User: The target is the SpoIIAA-like protein from Pseudooceanicola nitratireducens.

Target sequence: MDLSFPSAGIALLQIRKAPDRAAGEAMVTRIRERVIAGEVRGLVLDLSEQLSSALTGALARNLLTMVDGRLARDLGADQVLPLVIAAPPGSFGHGIGRMIVGHSYGLTRLKVCQFDTLPDAMAWLRDHASG

Starting minibinder sequence: SITKEQIKELKKNLKELKKKLEKIKKKVKKGKDKKGKAKVVGAIDYNISVIDEIIALIDAGNPEDDDEIDDKMIFVVLYNILVFNDVHDFLKEN

Predicted complex (target, then binder):
Amino acid sequence: MDLSFPSAGIALLQIRKAPDRAAGEAMVTRIRERVIAGEVRGLVLDLSEQLSSALTGALARNLLTMVDGRLARDLGADQVLPLVIAAPPGSFGHGIGRMIVGHSYGLTRLKVCQFDTLPDAMAWLRDHASG
Amino acid sequence: SITKEQIKELKKNLKELKKKLEKIKKKVKKGKDKKGKAKVVGAIDYNISVIDEIIALIDAGNPEDDDEIDDKMIFVVLYNILVFNDVHDFLKEN
């Protein structure tokens, strides 16, 4: 898993290989802290290289609901955090993305969207994450 | 904030994930590449240990307001996505 900041306010997670524990936990903490600080205003999850997963819809819904509740606590009333998924049609990651989008219904602070390519996801975020 | 009902459901789903990981570990242990097998089994065992830590934190504290539980949950989900690419590659090659 690679964390990068390809443009102002955007964090990009690319799913490739499992990190060691310390690096993975630090990445999650770093993202959360920067979102709360207003330094990250949009997230991209790149699933284009995903081959398999044990993630269930129930667990995805739990996670999304938990994150949404924390954002409701920590962000201003008019603030929404986009979580944008990039994965090509026909890929395994595309199916995972569809499941995550479907389980995001009713959330108020986390907006989950999916695009077929990373460039399209990035272009959308540049237009919407800066407000 | 998450509710008591959401925390109960989270714990149930984590236990189900742990059961799936144990089944997958058994599949990986049947592989012949000793070095590759040890790496992938180690990654699965590590993920199970983090799940156990989350459950222990839920049982011991006030999980509704515990940021440590939130961070560990996000990590567990991401790690499962990542480790399953390694599992897939190992099983395909073995």

Model: Every structure and change in binding described here is predicted by computation, not measured.

User: The binder's Asn13 rests against target Ala58 and hydrogen-bonds to Asn62, while its Tyr79 lies on target Ala18 and Pro19. If we mutate asparagine 13 to methionine and tyrosine 79 to isoleucine, should we expect improvement?

Model: No, expect a decline, so the starting design remains the parent sequence. Met13 touches target Ala58, Leu59 and Asn62 without the hydrogen bond, and Ile79 makes no lasting contact. Either loss could be responsible.

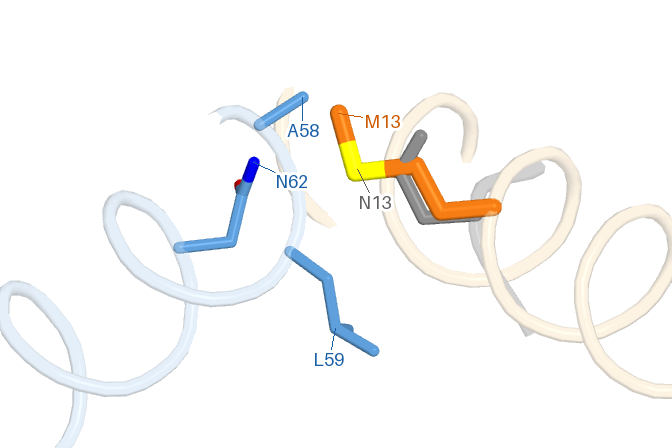
Asparagine 13 to methionine, with the old side chain gray, the new one orange, and target Ala58, Leu59 and Asn62 blue. Dashes in these pictures mark polar contacts in a single prediction; the discussion ignores those that don't recur across predictions.

User: Binder Pro63 has no stable contact, while Ile81 sits against target Ile15 and Gln50, its backbone hydrogen-bonded to the latter. Does mutating proline 63 to lysine and isoleucine 81 to leucine improve complementarity?

Model: Yes, predicted binding improves greatly, and this candidate becomes the parent sequence. Lys63 only grazes target Arg70, and Leu81 keeps the same partners. Elsewhere, target Arg21 trades a salt bridge with binder Glu53 for a hydrogen bond to the Gly42 backbone, and escapes the like charge of binder Lys72. The binder may be seated better, but neither mutation can be credited alone.

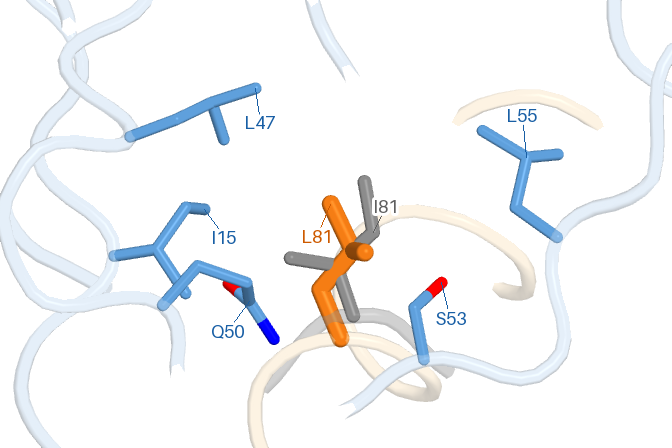
Isoleucine 81 to leucine, with target Ile15, Leu47, Gln50, Ser53 and Leu55.

User: Binder Leu82 contacts target Met1, Ile15, Arg16 and Lys17. In which direction does leucine 82 to alanine push binding?

Model: Nowhere; the prediction stays put, as does the parent sequence. Ala82 touches target Lys17 and Ala18. New hydrogen bonds from binder Phe84 and Asn85 to the target's loops may offset the lost packing.

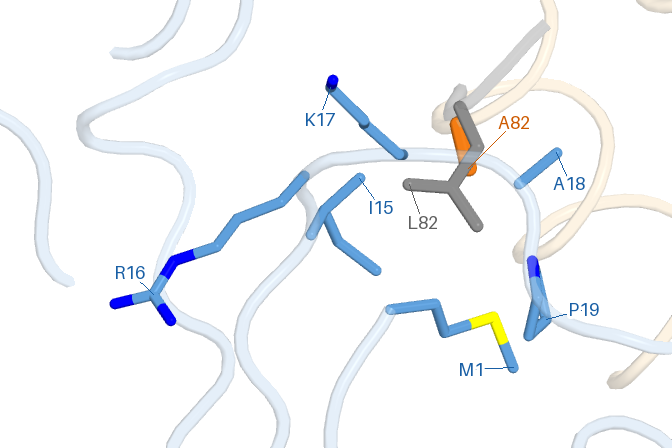
Leucine 82 to alanine, with target Met1 and Ile15 through Pro19.

User: Binder Asp71 touches target Val28, hydrogen-bonds to Thr29 and forms a salt bridge with Arg32. Binder Ile74 meets target Val28, Met66 and Val67. Is binding impaired by aspartate 71 to phenylalanine with isoleucine 74 to valine?

Model: Yes, it is predicted to be impaired, and the pair is dropped. Phe71 lies against target Glu25, Val28 and Thr29, and Val74 against target Val28 and Leu63. A phenyl ring cannot replace the carboxylate's salt bridge and hydrogen bond, a plausible cause, though this candidate does not separate the mutations.

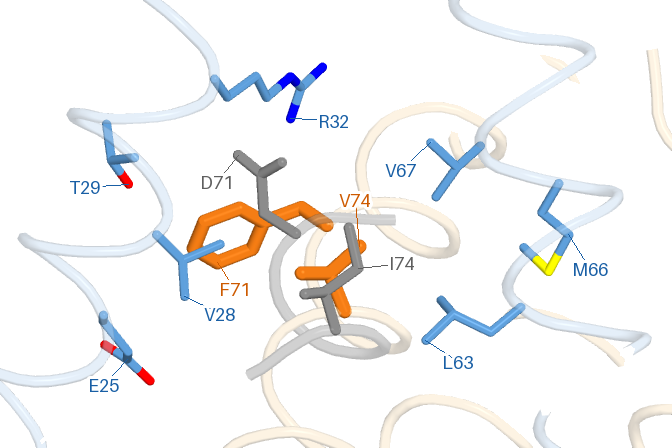
Aspartate 71 to phenylalanine and isoleucine 74 to valine, with target Val28, Thr29, Arg32 and Leu63.

User: Binder Asp67 forms salt bridges with target Arg32, Arg70 and Arg73, but sits near the target's like-charged Asp74. Should we expect aspartate 67 to tyrosine to improve the binder?

Model: No, expect no meaningful change, so it is not kept. Tyr67 leans on target Arg32, Arg70 and Asp74 and hydrogen-bonds to Arg73 and Asp74. Those contacts, with relief from repulsion, may balance the lost salt bridges.

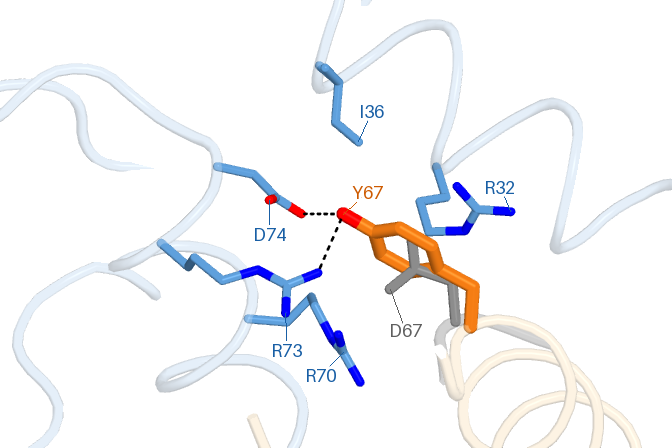
Aspartate 67 to tyrosine, with target Arg32, Arg70, Arg73 and Asp74.

User: Does aspartate 67 to glutamate improve complementarity with those same target arginines?

Model: No, modelled binding is essentially unchanged, and aspartate stays. Glu67 touches target Arg32 and pairs with Arg73, still close to Asp74. The full set of salt bridges appears dispensable here.

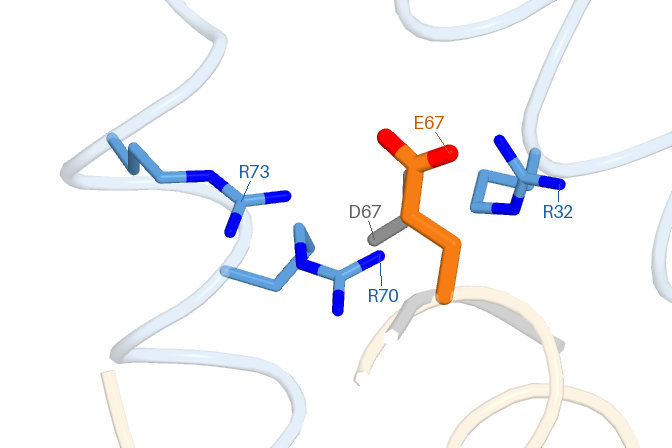
Aspartate 67 to glutamate, with target Arg32, Arg70 and Arg73.

User: Binder Tyr46 rests on target Arg21 and hydrogen-bonds to Glu25, while binder Asp70 touches target Met66 and pairs with Arg70. Which way do tyrosine 46 to glycine and aspartate 70 to glutamate push binding?

Model: Neither way in the prediction, so the parent sequence stands. Gly46 loses touch with the target, while the longer Glu70 keeps its partners and adds a salt bridge to target Arg73. Binder Val50 now meets target Arg21. Gains may cancel losses, or both mutations may matter little.

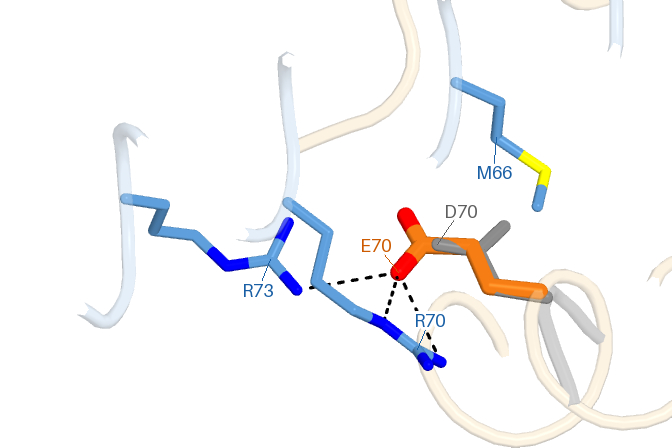
Aspartate 70 to glutamate, with target Met66, Arg70 and Arg73.

User: Binder Asp65 has salt bridges to target Arg70 and Arg73, and binder Met73 lies against target Met66. Is binding impaired by aspartate 65 to tryptophan with methionine 73 to asparagine?

Model: Yes, computed binding weakens, and neither is retained. Trp65 contacts target Met66 and Asn73 contacts target Leu63, while binder Asp70 and Ile74 lose their hold on Met66. The cost could come from removing the salt bridges, placing a polar amide on a hydrophobic patch, or both.

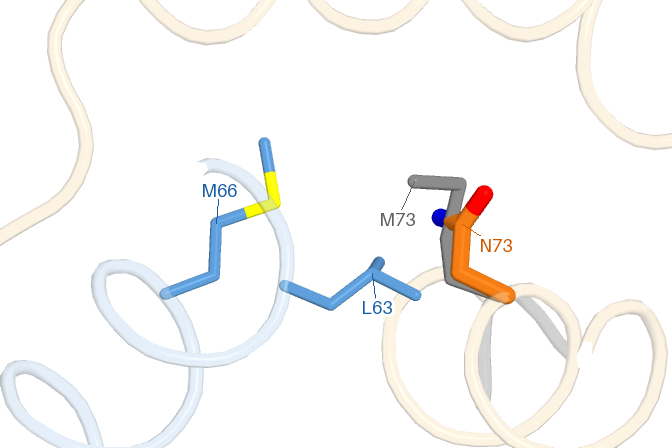
Methionine 73 to asparagine, with target Leu63 and Met66.

User: Binder Phe75 covers target Met1, Gly24 and Glu25, and binder His88 touches target Leu51 and Ser52. If we introduce phenylalanine 75 to tyrosine and histidine 88 to glutamine, should we expect improvement?

Model: No, expect a decline, leaving the parent sequence in place. Tyr75 adds contact with target Val28 and a hydrogen bond to the Arg21 backbone, while Gln88 keeps only target Leu51. Burying the hydroxyl may cost more than its bond returns, but the contacts do not settle the cause.

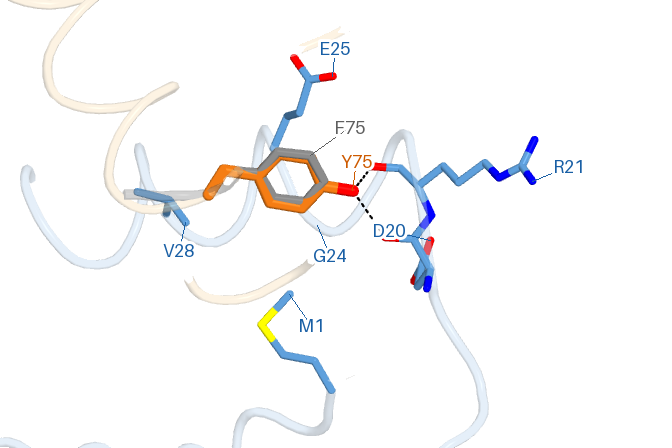
Phenylalanine 75 to tyrosine, with target Met1, Arg21, Gly24, Glu25 and Val28.

User: Binder Ile74 sits among target Val28, Met66 and Val67. Does isoleucine 74 to valine alone improve the fit?

Model: No, predicted binding is about the same, and isoleucine stays. Val74 touches only target Val28, which binder Phe75 now also reaches. Since the smaller side chain is tolerated, the earlier decline probably stems from aspartate 71 to phenylalanine.

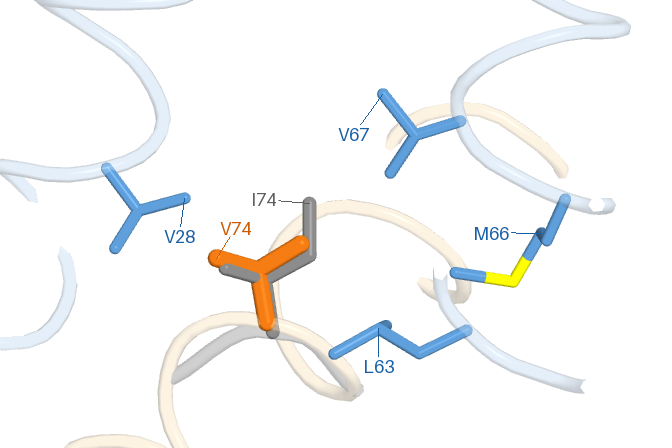
Isoleucine 74 to valine, with target Val28, Leu63, Met66 and Val67.

User: Binder Asp71 bonds with target Thr29 and Arg32, and binder Leu81 nestles against target Ile15 and Gln50. In which direction do aspartate 71 to tryptophan and leucine 81 to tyrosine push binding?

Model: Sharply downward in the prediction, so both are discarded. Trp71 touches target Val28 and Arg32 without the polar bonds. Tyr81 keeps target Gln50 but leaves Ile15 for Ser53, Leu55 and Ile96. Losing the carboxylate probably hurts again, and tyrosine may be too bulky for the leucine's place, though their shares are unknown.

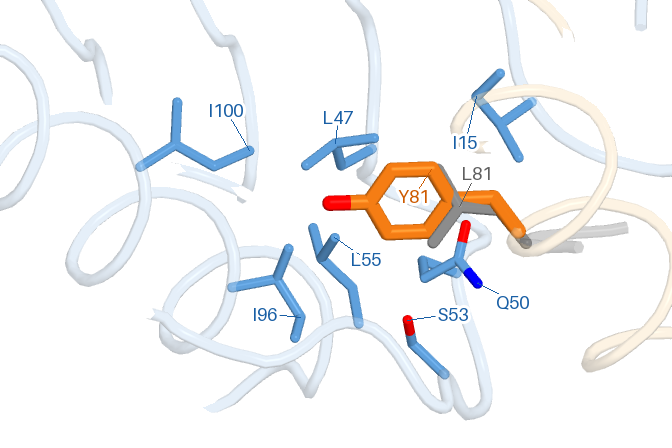
Leucine 81 to tyrosine, with target Ile15, Gln50, Ser53, Leu55 and Ile96.

User: Leu10, in the binder's first helix, presses against target Asn62. Is binding impaired by leucine 10 to alanine?

Model: Not at all; it is predicted to be enhanced, and this candidate becomes the parent sequence. The backbones of binder Ala10 and Gln6 hydrogen-bond to target Asn62. Gln6 also bonds to target Thr65, and binder Ser1 to target Gly69. The smaller side chain probably lets the helix settle closer, outweighing losses such as the salt bridge from binder Asp67 to target Arg32.

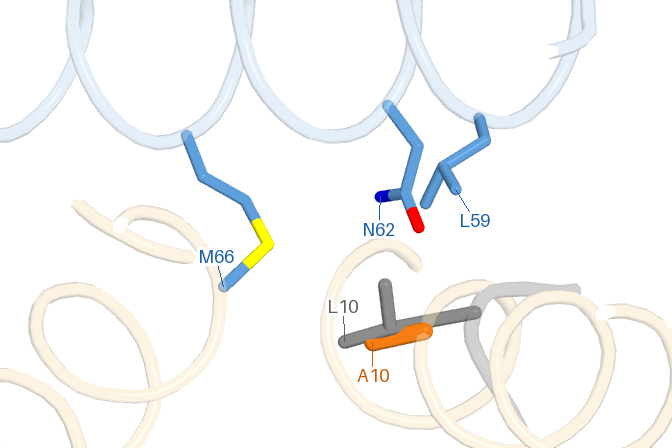
Leucine 10 to alanine, with target Leu59, Asn62 and Met66.

User: Besides those bonds, binder Gln6 touches target Met66. Binder Asn85 hydrogen-bonds to target Gln50 and the backbones of Glu49 and Leu51. Should we expect improvement from glutamine 6 to phenylalanine with asparagine 85 to alanine?

Model: No, expect a steep decline; neither is carried forward. Phe6 merely brushes target Asn62, and Ala85 scarcely reaches target Gln50 and Ser52. Hydrogen bonds vanish at both ends of the interface, which likely explains the drop without showing which amide matters more.

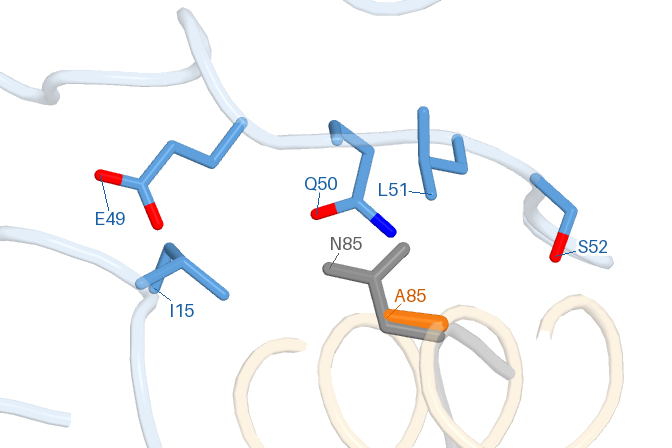
Asparagine 85 to alanine, with target Glu49, Gln50, Leu51 and Ser52.

User: Binder Ser1 and target Gly69 share a hydrogen bond between their backbones. Does serine 1 to glycine improve complementarity?

Model: No, computed binding holds level, so serine remains. Gly1 makes the same bond, which needs no side chain and presumably explains the tolerance.

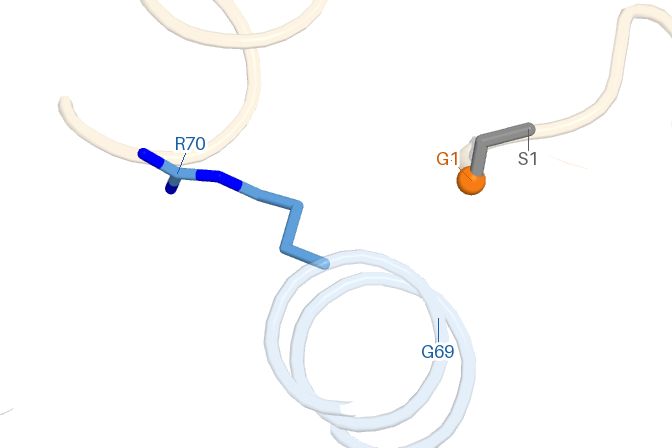
Serine 1 to glycine, with target Gly69 and Arg70.

User: Binder Leu78 contacts target Met1 and Leu13. Which way does leucine 78 to tyrosine push binding?

Model: It is expected to stay put, and the mutation is not adopted. Tyr78 fits against target Leu13, Ile15 and Met27 and hydrogen-bonds to Asp2. There seems to be room for a ring, but contact with target Met1 is lost here and at binder Phe75, perhaps cancelling the gain.

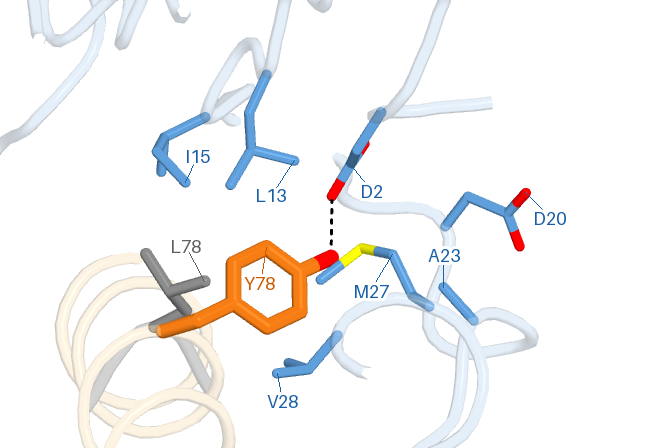
Leucine 78 to tyrosine, with target Asp2, Leu13, Ile15 and Met27.

User: Binder Glu68 has no persistent partner on the target, and binder Met73 touches target Met66. Is binding impaired by glutamate 68 to isoleucine with methionine 73 to leucine?

Model: No, it is predicted to be preserved, and the parent sequence is unchanged. Ile68 stays out of the interface, while Leu73 meets target Leu63 and Met66. Leucine appears to supply the nonpolar surface this patch suits.

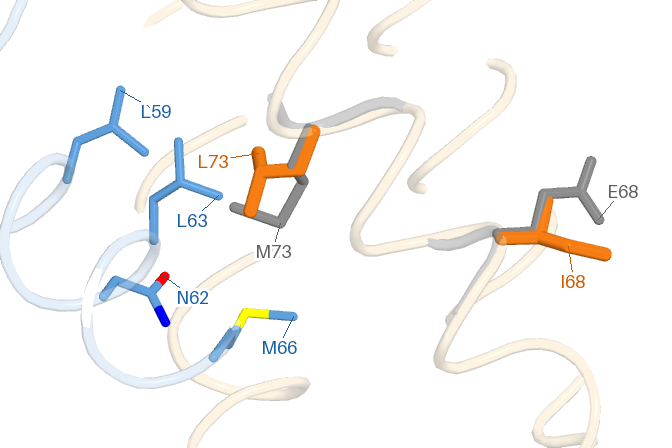
Methionine 73 to leucine and glutamate 68 to isoleucine, with target Leu59, Asn62, Leu63 and Met66.

User: Binder Asn13 now lies on target Ala58 and Leu59, still hydrogen-bonded to Asn62. If we introduce asparagine 13 to tryptophan, should we expect improvement?

Model: No, expect a decline, so asparagine is kept. Trp13 touches the same residues but loses the hydrogen bond, just as methionine does. That suggests a small polar side chain serves better here than added bulk.

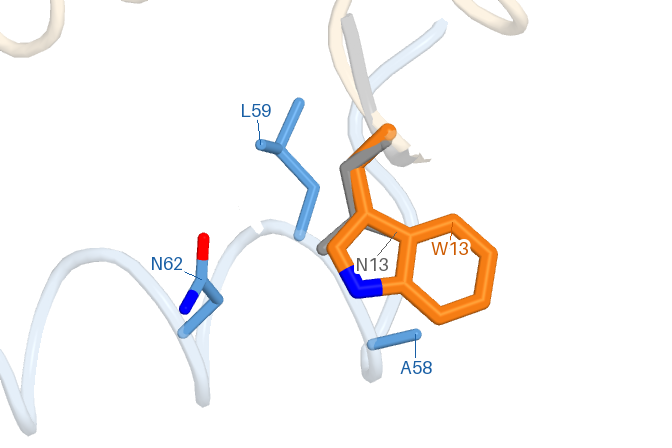
Asparagine 13 to tryptophan, with target Ala58, Leu59 and Asn62.

User: Binder His88 rests on target Leu51 and Ser52. Does histidine 88 to glutamine alone improve complementarity?

Model: No, modelled binding is much the same, and histidine stays. Gln88 retains only target Leu51, apparently at little cost. This points to phenylalanine 75 to tyrosine as the likelier cause of that pair's decline, although the parent sequence now differs.

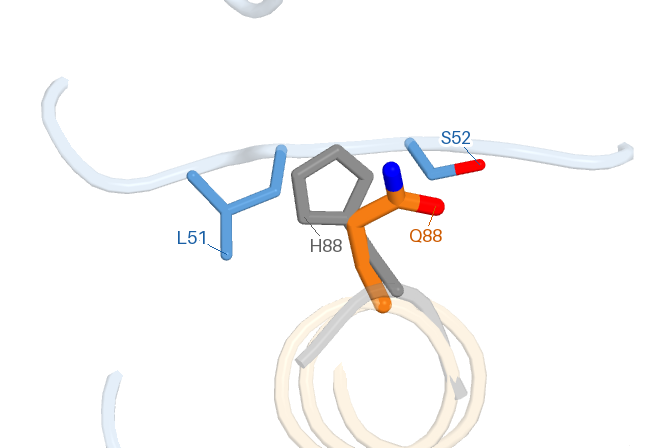
Histidine 88 to glutamine, with target Leu51 and Ser52.

User: Which candidate is best overall?

Model: The one combining leucine 10 to alanine, proline 63 to lysine and isoleucine 81 to leucine. It is predicted to bind far better than the start, with a confidently modelled interface.

Its sequence: SITKEQIKEAKKNLKELKKKLEKIKKKVKKGKDKKGKAKVVGAIDYNISVIDEIIALIDAGNKEDDDEIDDKMIFVVLYNLLVFNDVHDFLKEN

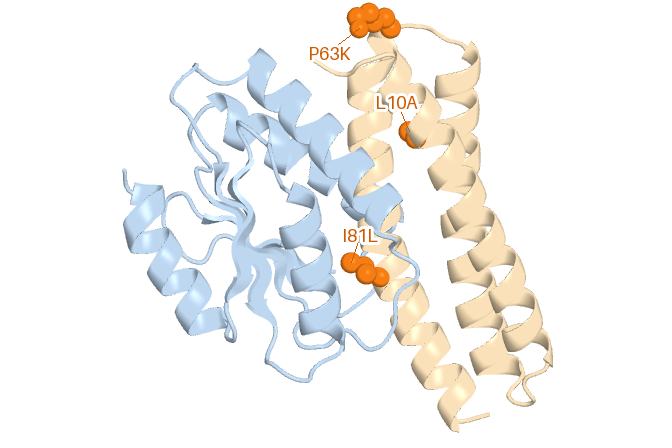
The whole final complex, with the target pale blue, the binder pale orange and side chains that differ from the start as orange spheres.

User: What does this target want from a binder?

Model: The predictions favor a hydrophobic face on the binder's third helix, flanked by polar anchors. Met73, Ile74 and Val77 cover the target's helical patch around Val28, Leu63 and Met66, while binder Phe75, Leu78 and Leu81 extend the face toward target Met1, Leu13 and Ile15. Leu81 is favored together with Lys63, their separate effects unresolved. On one side, binder Asp71 offers a carboxylate to target Thr29 and Arg32; on the other, binder Asn85 offers an amide to the target loop around Gln50. On the first helix, the predictions favor a small Ala10 between hydrogen-bonding Gln6 and Asn13, close to target Asn62.

Binder positions 1, 67, 74, 78, 82 and 88 accept the substitutions tried without a predicted gain. The predictions argue against bulk at 13 and aromatic rings at 71. With less certainty, because the mutations come in pairs, they also disfavor tyrosine at 75 or 81, tryptophan at 65, asparagine at 73, and removing the amides at 6 and 85.